# Minibinder replacements against a UBP-type zinc finger protein

The target is a UBP-type zinc finger domain-containing protein from Streptosporangiales.

Target sequence: MPVTPRSERCPACQALDATWTRLRVCLNCGWVACSDDSPHQHGRAHYLETDHPVVGALEPGSTWKWCYVHRREV

Starting binder: SNEFERRLRRLERIIARAARKVKGALERAAAEGASPAEIERYFNELRAVVRAFLRAKTIRDLERVKRELRRRLREVRARFGPDVSAILRALN

Predicted starting complex, target first:
């Protein structure tokens, strides 16, 4: 089943008053977090905190999916 | 270095598996009436381990993260009882 992003921003960055480069959405639970090329890497932190390994892009129409376990696009 | 990267990748997998176990134990404890403040403290301690891991730059840093994760897992086991034996062995 497709997952709905829970926000249009990175809540963890917002809590730190920090910026991000790009956003990712956890495909298990919809949590939105900043990309690995962002200062705080909240997407990777989410994986490490939940064991949810697959993220997608937030951009409309994108089918890009990335897996932290496989370390590649899936 | 290749050695650092191998250790980093291995520890990353262990942390994620540990987090799943800890979250399960904390969710069960919350459902059984454990105080929300106590539960949040354990979650915050896990997040601190994750932050330390993401900032690690040397093998010595990774060893510090491993020691802290072992300590947190033993404390969670002592308080809430999840079976973390396999994860603790993987940290050795």

All structures and binding effects described here come from computation, not experiment.

## R9M and R47K

Together, R9M in helix 1 and R47K in helix 2 are predicted to weaken binding greatly. Binder R9 lies against the target's R71, close to a like charge, while binder R47 grazes the target's E49. Methionine should relieve that repulsion and lysine keeps its position positive, so these contacts do not explain the loss. The variant cannot be placed reliably, and the start remains the working design.

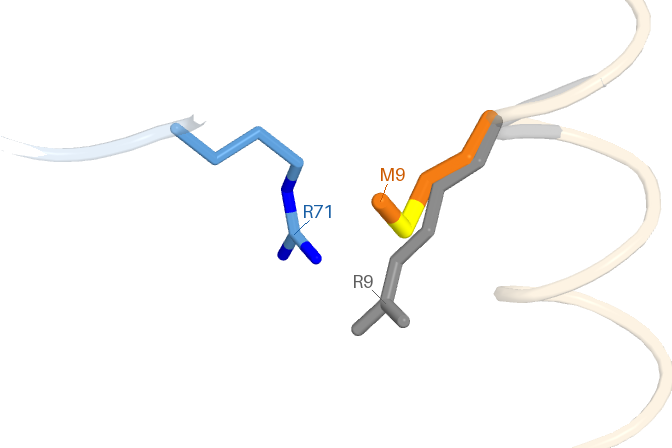
R9M overlaid on the earlier pose near target R71, with the old side chain gray, the new one orange and the target blue. Dashes in these pictures mark polar contacts in a single prediction; the text follows the consensus of the predictions, so the two can differ.

## A19R

A19R in helix 1 gives a much poorer predicted binder and is dropped. The alanine rests against the target's E49. Arginine could in principle pair with that acid, but no dependable complex emerges, suggesting too little room for a long side chain.

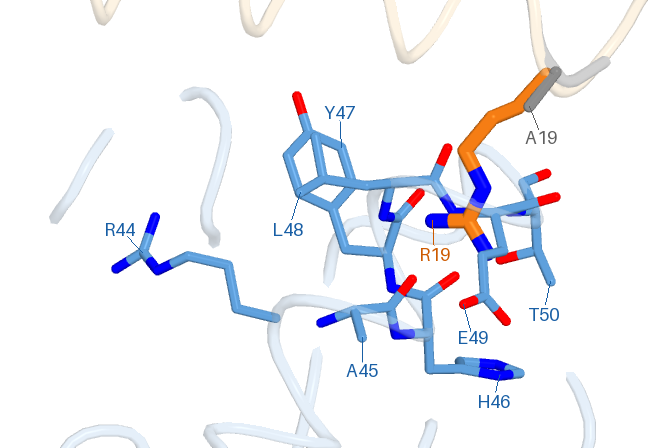
A19R overlaid on the earlier pose, with target residues R44 through T50.

## L46Y

With L46Y in helix 2, predicted binding is greatly improved. Leucine makes no consistent contact with the target, whereas tyrosine just reaches its L48. The longer, polar-tipped side chain may extend the interface, although so light a contact hardly explains the size of the gain. L46Y enters the working design.

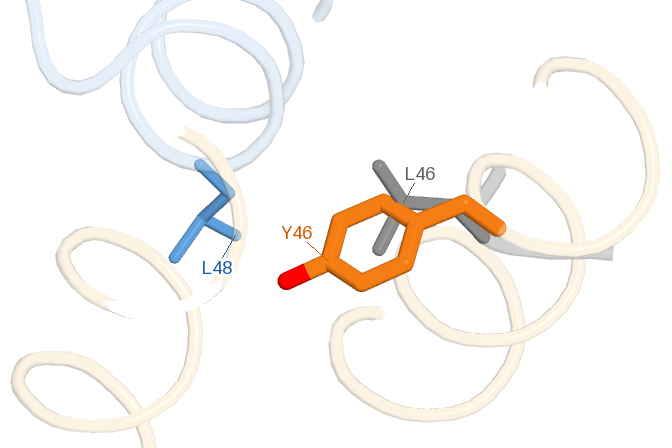
L46Y beside target L48.

## A16V and A19G

Predicted binding is sharply reduced by A16V with A19G, both in helix 1. Binder A16 nestles against the target's Y47, L48 and D51, and binder A19 meets its E49; the variant's placement is uncertain. Branched valine could crowd a tight site, or glycine could loosen the helix, but this step alone cannot separate them. The pair is set aside.

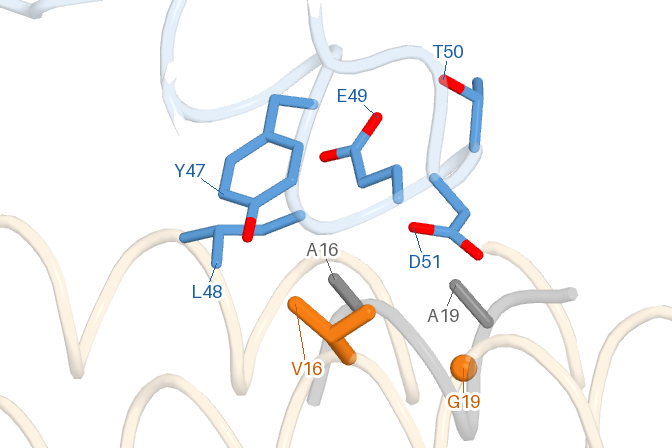
A16V and A19G with target residues Y47 through D51.

## R9Q and E12L

Combining R9Q and E12L in helix 1 makes a far poorer predicted binder, and neither is kept. Glutamine removes the positive charge beside the target's R71. Leucine cannot reproduce the salt bridge from binder E12 to target R44, next to that glutamate's contacts with target Y47 and L48. The missing bridge is a plausible cause, though both replacements arrive together and their contacts are unresolved.

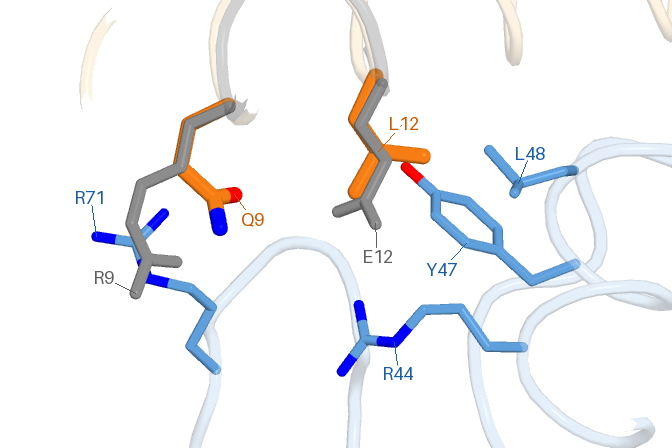
E12L and R9Q overlaid on the earlier pose, with target R44, Y47, L48 and R71.

## F53Y

F53Y in helix 2 leaves predicted binding essentially unchanged. Either ring sits against the target's L48, so the added hydroxyl appears to offer little at this hydrophobic contact. The working design keeps F53.

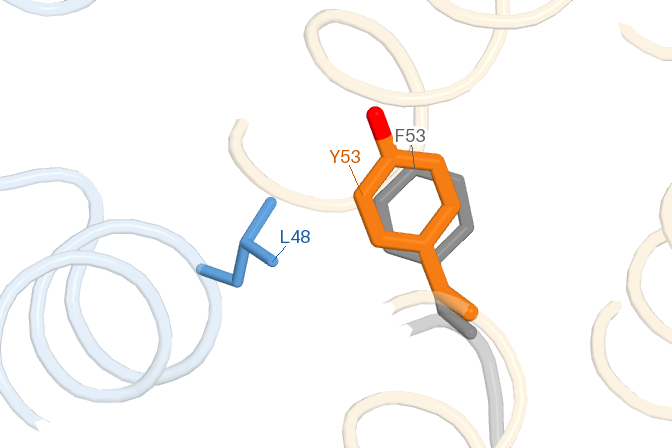
F53Y beside target L48.

## I15F and A19Y

I15F with A19Y is predicted to weaken binding severely. In helix 1, I15 contacts the target's L48 and A19 its E49. With two aromatic rings in their place, the binder has no well-defined position on the target. Crowding is a reasonable inference, consistent with A19R, but neither replacement is isolated and both are discarded.

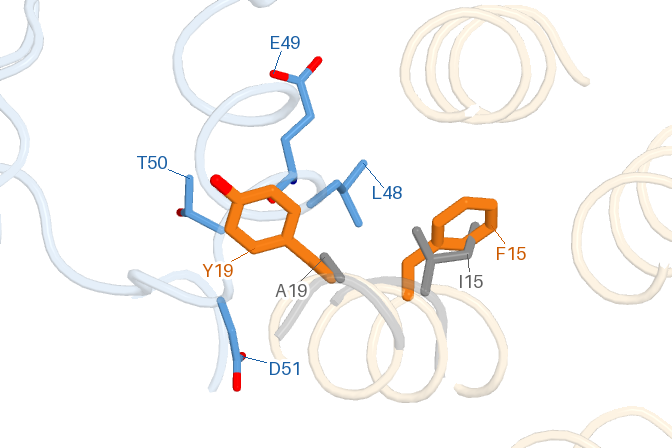
A19Y and I15F overlaid on the earlier pose, with target residues L48 through D51.

## R13K

Predicted binding is reduced by R13K in helix 1. Arginine brushes the target's Y47 and V69, while lysine reaches only Y47. A salt bridge appears elsewhere, from binder R47 to target E49, without offsetting the loss. Since the charge is preserved, arginine's reach or broad tip probably matters, and R13 stays.

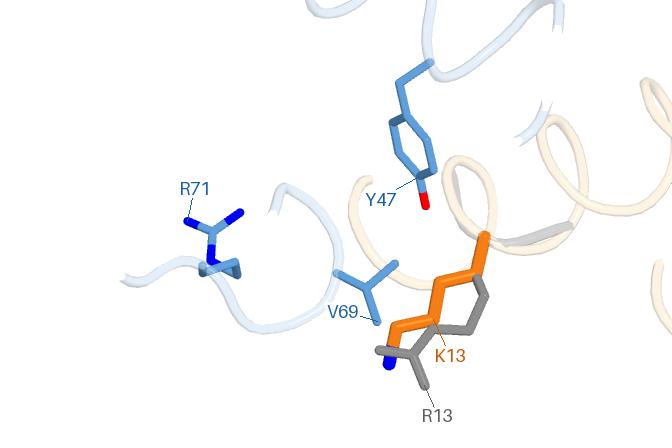
R13K with target Y47, V69 and R71.

## E12D and F43Q

E12D in helix 1 and F43Q in helix 2 yield a much poorer predicted binder, which is not carried forward. Aspartate is one carbon shorter than glutamate and may struggle to bridge to the target's R44 while covering its Y47 and L48. Binder F43 has no persistent target contact, but a polar replacement could disturb the binder's own packing. Without a trustworthy complex, both explanations stay open.

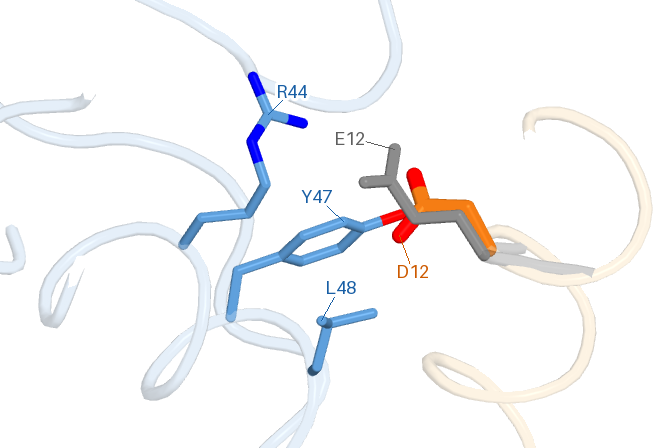
E12D overlaid on the earlier pose, with target R44, Y47 and L48.

## S85G

After S85G in helix 4, predicted binding is about the same. Neither serine nor glycine engages the target consistently, which fits the lack of effect. The working design retains S85.

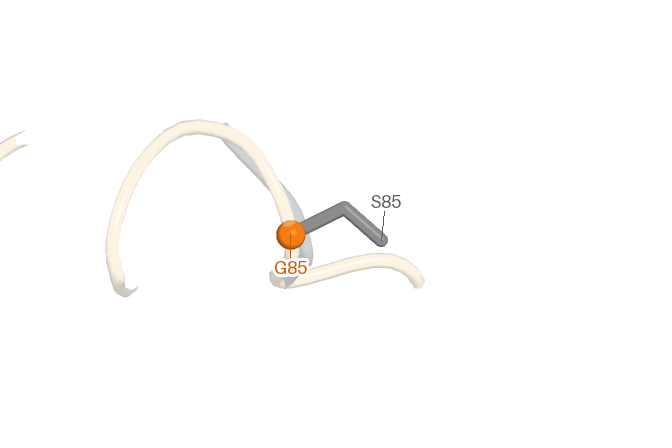
S85G, with no target residue near enough to draw.

## A16Y

A16Y in helix 1 is predicted to weaken binding drastically. Alanine's methyl group fits against the target's Y47, L48 and D51, whereas the tyrosine variant finds no convincing fit. A large ring here probably holds the helix away from the target. A16 stays.

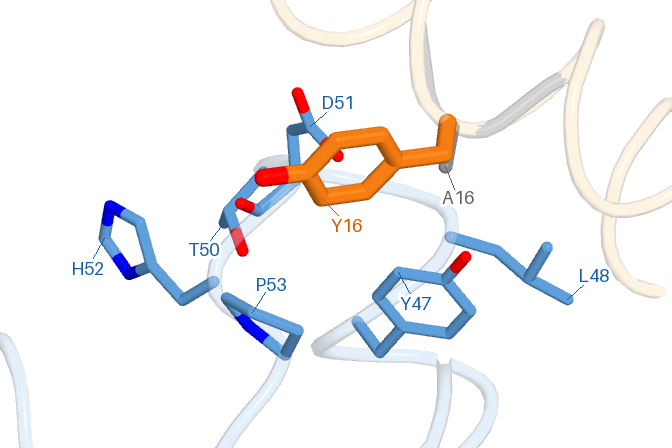
A16Y overlaid on the earlier pose, with target residues including Y47, L48 and D51.

## A19G

With A19G alone, predicted binding is improved, and this helix 1 replacement joins the working design. Alanine presses against the target's E49, while glycine only skims its L48 and E49. Binder V50 loses contact with E49, but binder Y46 gains a hydrogen bond to the backbone of target L48. Removing the methyl group may let the helices settle into a position that allows this bond. The result also points to valine as the liability in the earlier A16V and A19G pair.

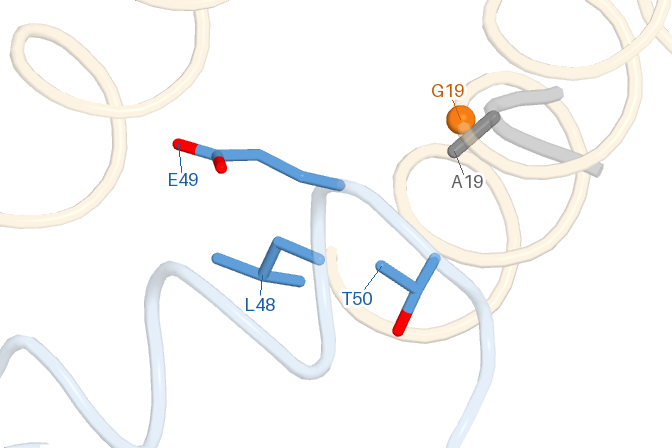
A19G with target L48, E49 and T50.

## R9Y and Y46H

R9Y in helix 1 and Y46H in helix 2 are together predicted to strengthen binding. Binder Y9 keeps the contact with target R71 without the like charge, and aromatic rings generally suit arginine. Binder H46 preserves the hydrogen bond to the backbone of target L48 and adds contact with target E49. Either or both could account for the gain, and both enter the working design.

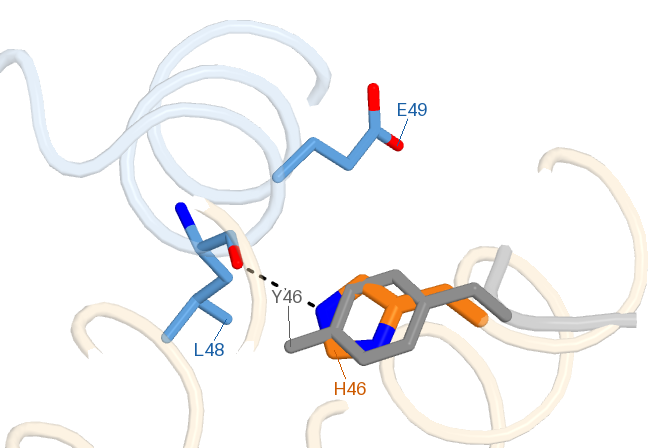
Y46H with target L48 and E49.

## P82V

Predicted binding is effectively unchanged by P82V. This binder loop position forms no lasting target contact as either proline or valine, and the replacement is not adopted.

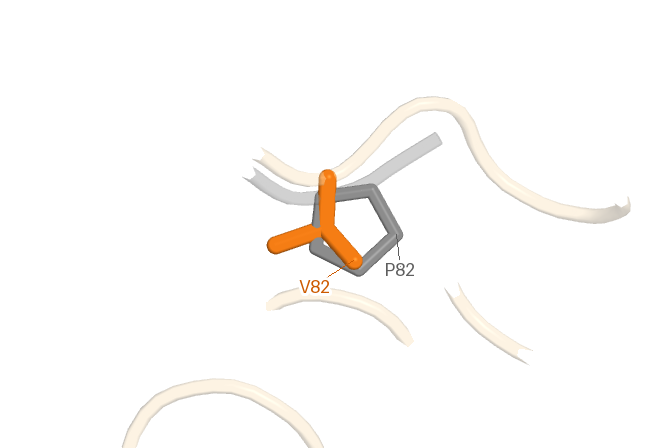
P82V, with no target residue within drawing range.

## R20M

R20M in helix 1 makes little difference to predicted binding. Arginine both lies against the target's D51 and forms a salt bridge with it. Methionine keeps only the packing, and binder R13 also loses its contact with target V69. This particular bridge therefore seems dispensable, though the working design keeps R20.

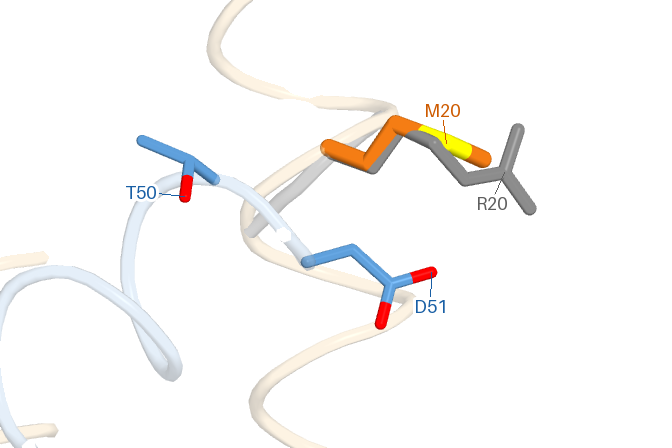
R20M with target T50 and D51.

## E12S

E12S in helix 1 produces a far poorer predicted binder and is rejected. Glutamate forms a salt bridge with the target's R44 and lies along its Y47 and L48. Short, neutral serine is ill suited to either role, and the variant cannot be positioned with confidence. This single replacement supports the idea that losing E12 also hurts the pairs containing E12L and E12D.

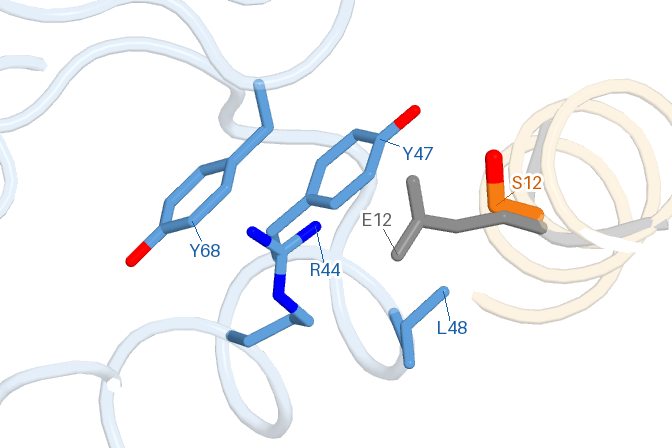
E12S overlaid on the earlier pose, with target R44, Y47, L48 and Y68.

## The design with R9Y, A19G and L46H

The best design in the series differs from the start by R9Y, A19G and L46H. It is a far better predicted binder, with a confidently modelled interface.

Final sequence: SNEFERRLYRLERIIARAGRKVKGALERAAAEGASPAEIERYFNEHRAVVRAFLRAKTIRDLERVKRELRRRLREVRARFGPDVSAILRALN

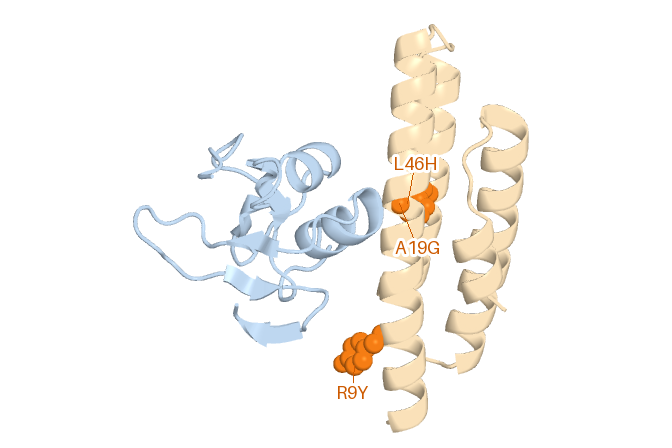
The final complex, with the target pale blue, the binder pale orange and the side chains at R9Y, A19G and L46H as orange spheres.

## What this target wants from a binder

The predictions favor two binder helices gathered around the target's L48. Binder I15, V50, F53 and L54 supply hydrophobic contacts to it, with V50 and L54 also covering target A45. Tyrosine serves about as well as phenylalanine at position 53.

Where helix 1 passes the target's Y47 to D51 stretch, small side chains are preferred: alanine at binder position 16 and glycine at 19. Glutamate is favored at 12 to pair with target R44, and arginine over lysine at 13, where it contacts target V69 and bridges to D51 in the final model. Binder R47 pairs with target E49 and binder K23 meets target T50, though neither is tested alone. At position 20, contact with target D51 appears sufficient without the charge.

Binder position 46 favors a polar aromatic side chain able to hydrogen bond to the backbone of target L48. The best combination has histidine there and tyrosine at 9, against target R71. Removing the charge at 9 is no guarantee, since the pairs containing R9M and R9Q both fare badly. Above all, the predictions argue against adding bulk at binder positions 16 or 19 and against shortening or neutralizing E12.